# Side-chain lessons from a nanobody against a UPF0033 protein

The starting design was a nanobody, modeled with its three CDR loops and part of its framework against a UPF0033 domain-containing protein from Bacillota. All complexes here were computed, so every outcome is a prediction rather than a measurement.

Target: MEIKIDLTGEVCPVPLWRVQEELKKLQPGDKITVITDFSRSVRNIVDLAVRLKYEYDLEEISPGIWEVSVIKG

Starting nanobody: QVQLQESGGGLVQPGGSLRLSCIASGRTDLIYITGWFRQVPGKERTFVSGIDWVEGTPYYVNSVKGRFTISRDRAKNTVYLQMNSLKPEDTAVYYCAASVINDIHVYWGQGTQVTVSS

Backbone model:
């Protein structure tokens, strides 16, 4: 299962906390992808994934707009 | 894990001020972000303000910039929200929230009511 959420316009820590909220509902192997225009949120989400040992992917899809994915491990 | 307890809510006139406090206990050494959300009955919780626990960088929703100030005292395990120039639109239950290292859960307090009314 994959969830994709557009969080452009939201500031830290909102995108991080939204990712945490959705990860709680997901099963191992499921994926959440968020779009954010706030670079601090990208760092927070990647740091979360690294600490939890979940796989992640990051792409700047246009200037100042990032797509961040986390797979629940 | 952490437990969060809010205080400082109450009834105030428009233009007035309140200071909210949130005391954290438990594994407070693991906290890295804290903040405040608010909720009006029948609606979802909405972001008000947040702060990096170590670095102290504050964040605000646009509607409160210049009126609200978030701060934290790491020695007391407390985050504060100074609310000035209060408006009826600020009426809500205010919730403290925190994220800790090594946990996917966001921790929430029980909430404190803020009512701005003439």
């Amino acid at each position: 299962m994959e969830i994709k959420i557009d969080l452009t316009g939201e500031v830290c820590p909102v995108p991080l906390w939204r990712v945490q909220e959705e990860l709680k509902k997901l099963q191992p192997g499921d994926k959440i992808t968020v779009i954010t225009d706030f670079s601090r949120s990208v760092r927070n989400i990647v740091d979360l994934a690294v600490r939890l040992k979940y796989e992640y992917d990051l792409e700047e899809i246009s200037p100042g707009i990032w797509e961040v994915s986390v797979i629940k491990g | 894990q952490v437990q969060l307890q809010e205080s400082g809510g109450g009834l105030v006139q428009p233009g007035g001020s309140l200071r909210l406090s949130c005391i954290a206990s438990g594994r407070t050494d693991l906290i890295y972000i804290t903040g405040w959300f608010r909720q009006v009955p029948g609606k979802e919780r909405t972001f008000v303000s947040g702060i990096d626990w170590v670095e102290g960088t504050p964040y605000y929703v646009n509607s409160v910039k210049g009126r609200f100030t978030i701060s934290r005292d790491r020695a007391k395990n407390t985050v504060y929200l100074q609310m000035n120039s209060l408006k009826p639109e600020d009426t809500a239950v205010y919730y403290c929230a925190a994220s800790v290292i090594n946990d996917i859960h966001v921790y929430w307090g029980q909430g404190t009511q803020v009512t701005v009314s003439s």

Numbering runs sequentially along each chain, with no antibody scheme. Binder I33, F37, A97 and V106 surrounded target W17, and binder S99 hydrogen-bonded to target W17 and Q20. Binder I104 lay against target L23, K24 and L52, while framework F47 covered target V11, P13 and V14. In CDR2, D52 and E55 formed salt bridges with target R40. The starting design served as the initial running best.

## Around target W17

The variant I33V+V106Y was predicted to be harmful. Binder V33 still touched target P13 and W17, while Y106 kept target W17 and Q20 and added E21. The contacts did not explain the decline, though valine offers less nonpolar surface than isoleucine.

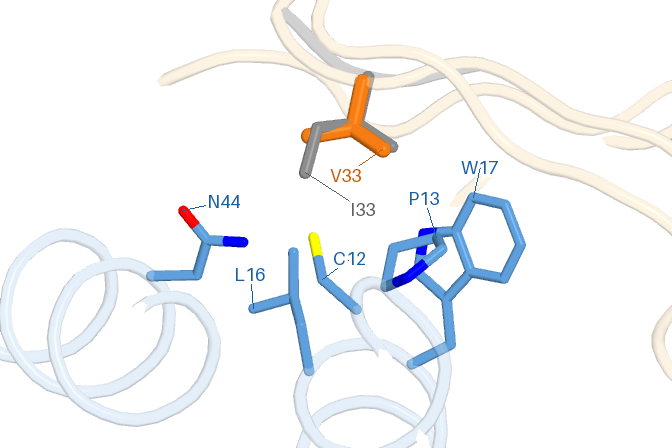
I33V near target P13 and W17, with the old side chain gray, the new one orange and target residues blue. The close-ups each come from a single predicted structure, whose polar contacts are dashed; only those that persist from model to model count as bonds in the text.

S99Q+D103Y+H105L was expected to reduce affinity sharply. No reliable placement of the binder emerged. Lengthening binder S99 may have disturbed its hydrogen bonds, but the variant also enlarged the lightly engaged D103 and replaced H105 beside target K24.

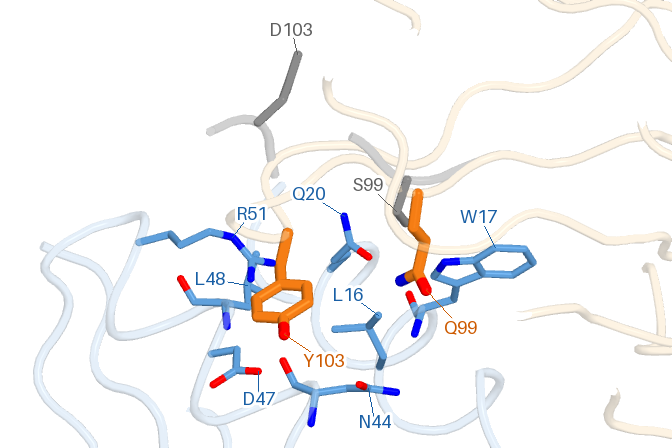
D103Y and S99Q, laid onto the earlier design's pose, near target W17, Q20 and L48.

## The target's R40 and neighboring surfaces

D52S+Y59N+I104T was far inferior by the score, and its binding mode was uncertain. It removed a charge paired with target R40, a ring against target C12 and F38, and hydrophobic bulk beside target L23 and L52. Any of these losses could have mattered.

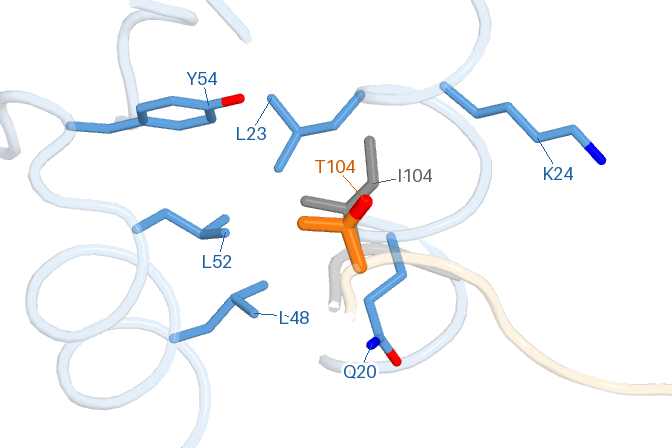
I104T near target L23, K24, L48 and L52.

Y59T+I101E was predicted to be neutral and was not kept. Binder Y59 had touched target C12 and F38 and hydrogen-bonded to R40. Threonine instead touched target V11 and bonded to the C12 backbone, perhaps compensating. Binder E101 lay against target R51 as isoleucine had, without forming a salt bridge.

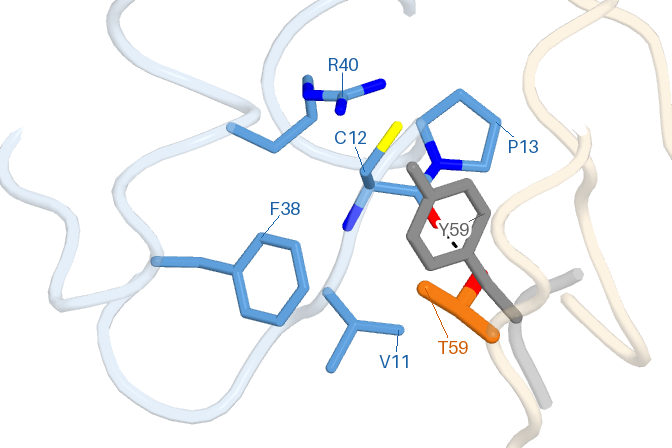
Y59T near target V11, C12, F38 and R40.

D52E+Y59K was expected to hurt badly, and the complex could not be modeled with confidence. Glutamate kept the charge of binder D52 but lengthened its reach. Lysine put a positive charge near target R40, where repulsion was plausible.

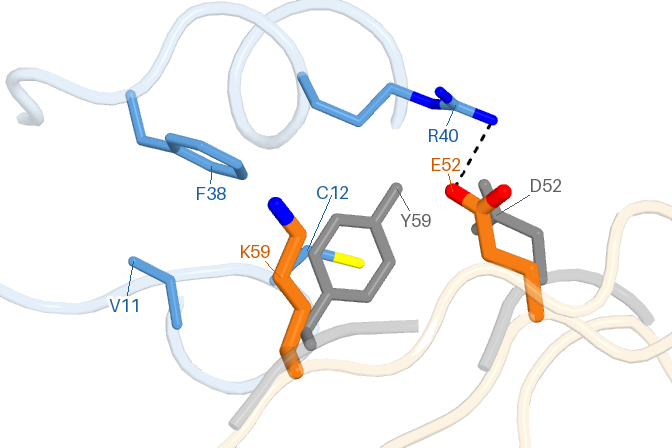
Y59K and D52E near target C12, F38 and R40.

## CDR1 and CDR3 against the target's helices

For I33L+S99A+I101V, the prediction was strongly deleterious, with no dependable pose. Alanine lacks the hydroxyl with which binder S99 could bond to target W17 and Q20. The other substitutions reshaped nonpolar side chains facing target W17 and R51, so the cause remained unresolved.

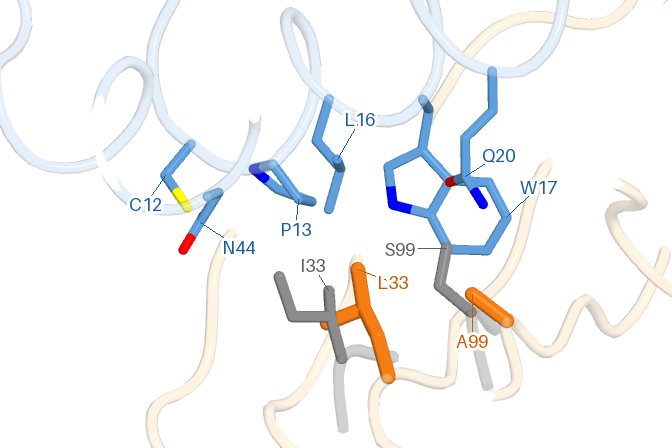
I33L and S99A near target P13, W17 and Q20.

Y32F+I33F was inferior by the score. Binder Y32 had touched target L16 and hydrogen-bonded to R51, whereas phenylalanine kept only L16. Binder F33 touched target C12 and P13 but lost W17, suggesting that a larger ring alone did not ensure a good fit.

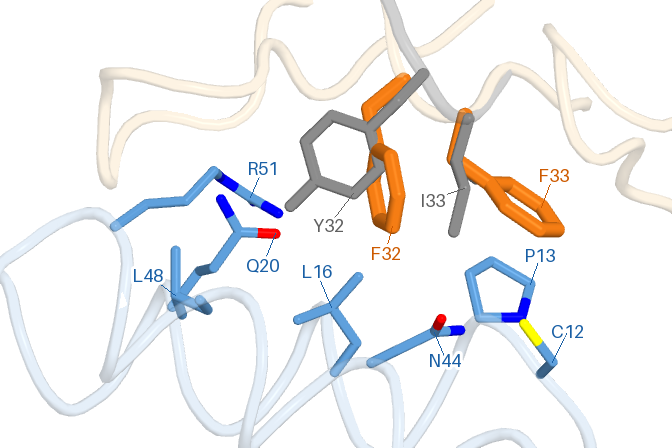
I33F and Y32F near target C12, P13, L16 and R51.

Y32F+S99R was predicted to be very harmful and gave no trustworthy complex. Y32F had still allowed a pose in the preceding variant, so suspicion fell on arginine, which may have been too large for the space serine occupied beside target W17 and Q20.

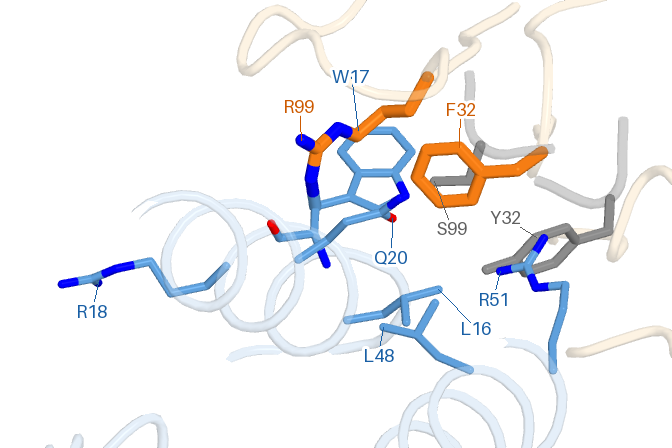
S99R and Y32F near target L16, W17 and Q20.

N102G+V106I was expected to enhance affinity greatly and became the running best. The contact partners did not change: binder position 102 only grazed target R51 and L52, and 106 rested against target W17 and Q20. Isoleucine's extra carbon may have filled space, or glycine may have eased the loop's turn.

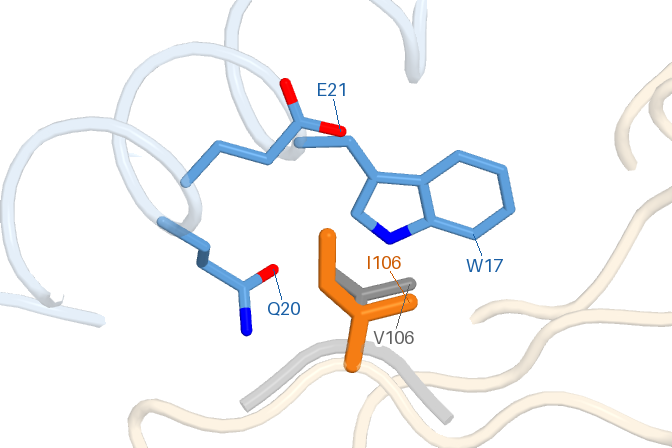
V106I near target W17, Q20 and E21.

I33Y+T57D+I104L was predicted to be beneficial and was carried forward. Binder Y33 kept target P13 and W17, added C12 and L16, and hydrogen-bonded to N44, a natural use of a ring with a polar tip. Binder L104 extended its packing to target Q20 and L48. Binder D57 gained a salt bridge to target R40 where threonine had made no steady contact, while D52 lost its own. Binder Y32 also gained a bond to target N44, and S99 lost one to Q20. No single substitution could be credited.

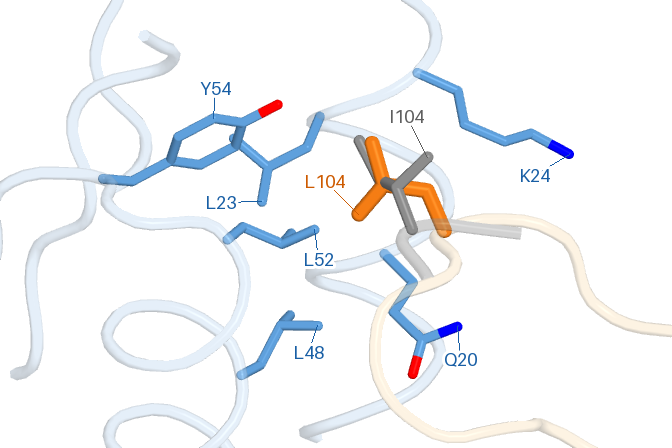
I104L near target Q20, L23, L48 and L52.

Y32N+G35T+L104S scored as far inferior, leaving the binder's placement unresolved. Serine could hardly cover the hydrophobic patch under binder L104. Threonine added bulk where binder G35 skimmed target W17, and asparagine removed the ring beside target L16.

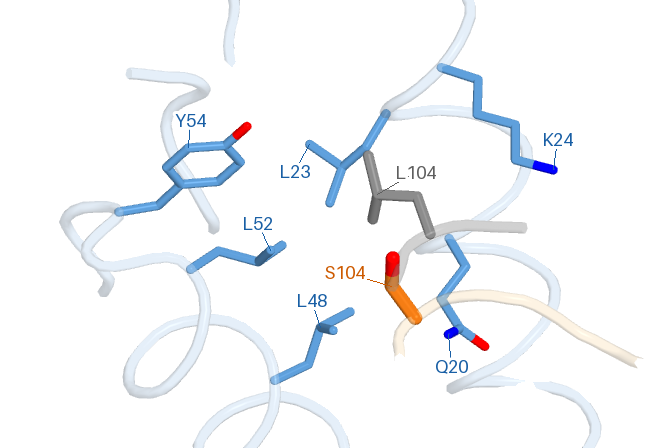
L104S near target L23, L48 and L52.

Y33H+I101Y was expected to hurt. Binder H33 retained target P13, L16 and W17 but lost C12 and the bond to N44, probably through its shorter reach. Binder position 101 still touched target R51. Binder D52 regained its salt bridge, but Y32 and D103 lost hydrogen bonds.

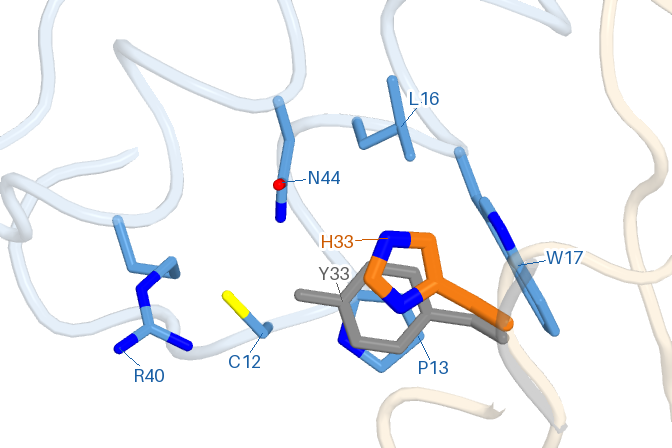
Y33H near target P13, L16, W17 and N44.

Y32Q+S99N was superior by the score and became the running best. Binder Q32 only brushed target L16 and N44, giving up tyrosine's packing and hydrogen bond. Binder N99 bonded to both target W17 and Q20, where serine had by then held only W17. A compact amide may have suited this space better than the longer glutamine or arginine, although neither substitution was tested alone.

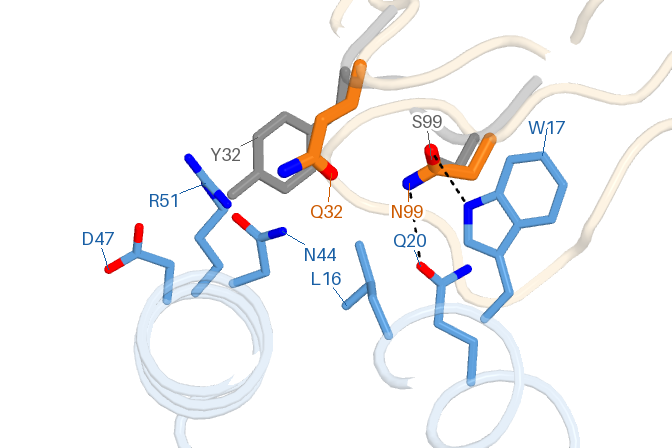
S99N and Y32Q near target L16, W17, Q20 and N44.

## The rim and the contacts around target Q20

I31L+D103S was predicted to be harmless, with no gain, and was set aside. Binder position 31 made no lasting contact either way. Position 103 bonded to target Q20 through its backbone, which serine could do as well as aspartate.

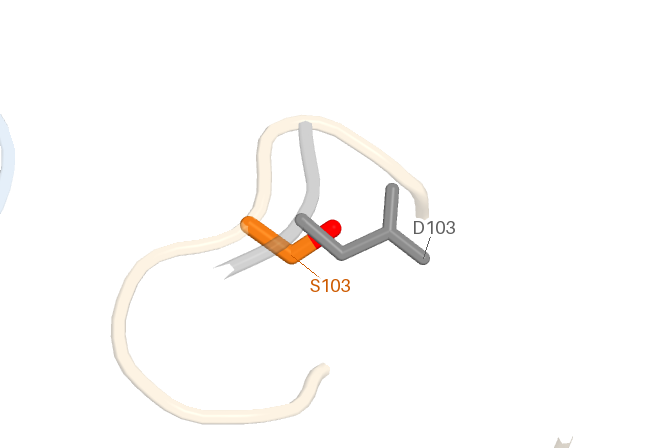
D103S, with no target residue close enough to be drawn.

D103S+I106Q was expected to reduce affinity. Since D103S had just been tolerated, glutamine was the likelier cause. It formed hydrogen bonds to target Q20 and the W17 backbone, but binder N99 and L104 lost theirs to Q20, and H105 lost one to target K24. The new polar group apparently competed with an existing network.

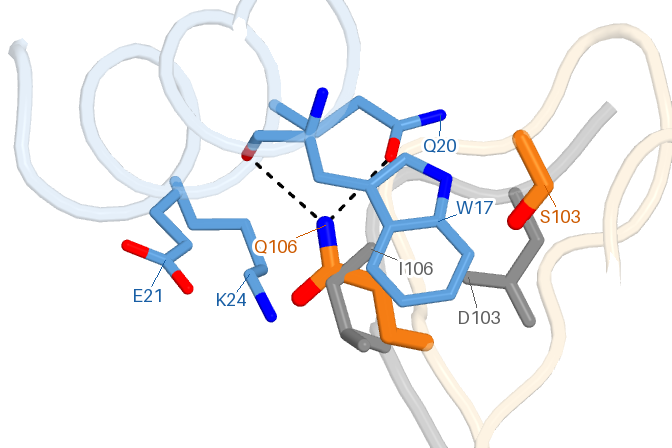
I106Q and D103S with target W17, Q20, E21 and K24.

The prediction for D29E+I101Y was neutral, and the running best stood. Binder position 29 had no stable partner, and Y101 touched target R51 just as isoleucine had. This tolerance suggested that Y33H had caused the earlier decline of Y33H+I101Y.

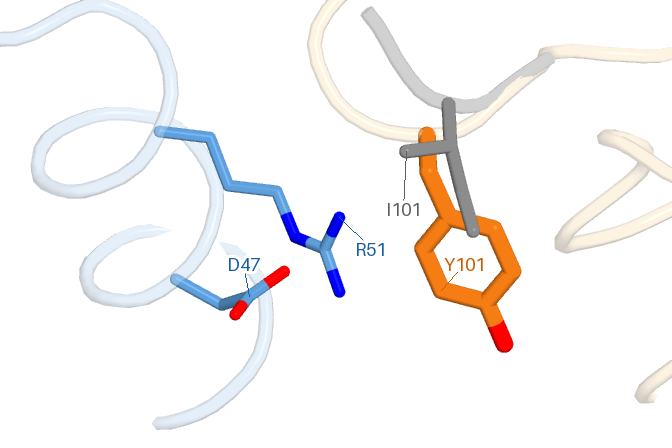
I101Y near target D47 and R51.

Y33L+A97W+L104Q was predicted to be severely deleterious, with no convincing docked arrangement. It removed the ring and hydroxyl of binder Y33, made position 104 polar, and replaced a small alanine against target W17 with a tryptophan that may not have fitted.

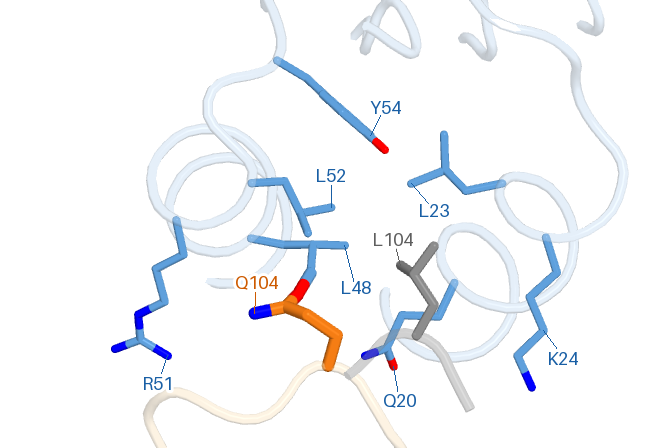
L104Q near target Q20, L23, L48 and L52.

L104Y+I106V was inferior by the score. Binder Y104 reached target K72 but lost L48 and the backbone bond to Q20, and binder N99 and H105 also lost hydrogen bonds. The ring may have displaced the loop. Binder V106 kept its partners, but it undid half of an earlier large gain and could also have contributed.

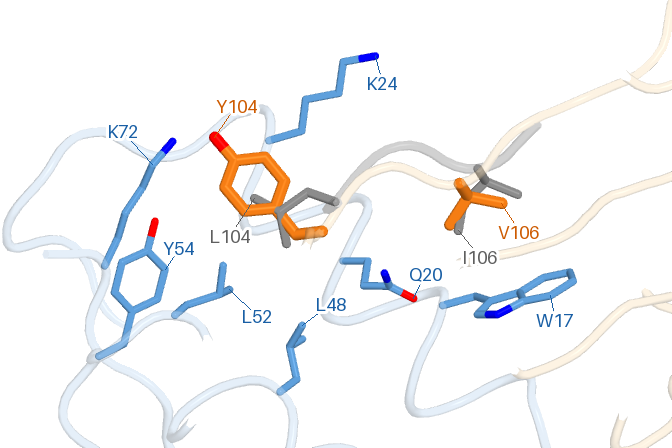
L104Y and I106V near target W17, Q20, L52 and K72.

## What the target favors

The overall best design carried Y32Q+I33Y+T57D+S99N+N102G+I104L+V106I. It was far superior to the start by the score, with a confidently modeled interface.

Final nanobody: QVQLQESGGGLVQPGGSLRLSCIASGRTDLIQYTGWFRQVPGKERTFVSGIDWVEGDPYYVNSVKGRFTISRDRAKNTVYLQMNSLKPEDTAVYYCAANVIGDLHIYWGQGTQVTVSS

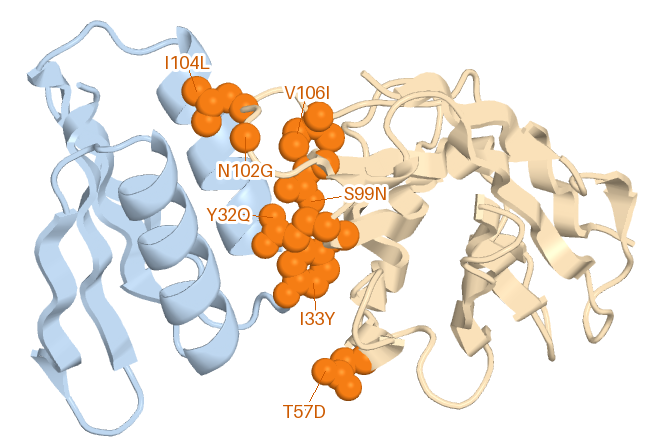
The whole final complex, with the target pale blue, the binder pale orange and side chains that differ from the start as orange spheres.

The predictions favored enclosing target W17 with binder Y33, F37, A97 and I106, with the tyrosine also bonding to target N44. They favored asparagine at binder 99 to link target W17 and Q20, and leucine at 104 to cover target L23, L48 and L52. Acidic residues at binder 55 and 57 paired with target R40, while F47 and Y59 covered the loop around target V11. Glycine at binder 102 accompanied the largest gain, and positions 29, 31, 101 and 103 tolerated some changes.

The predictions argued against long side chains at binder 99, polar or aromatic ones at 104 and 106, and lysine near target R40. Because substitutions came in groups, these preferences remain inferences.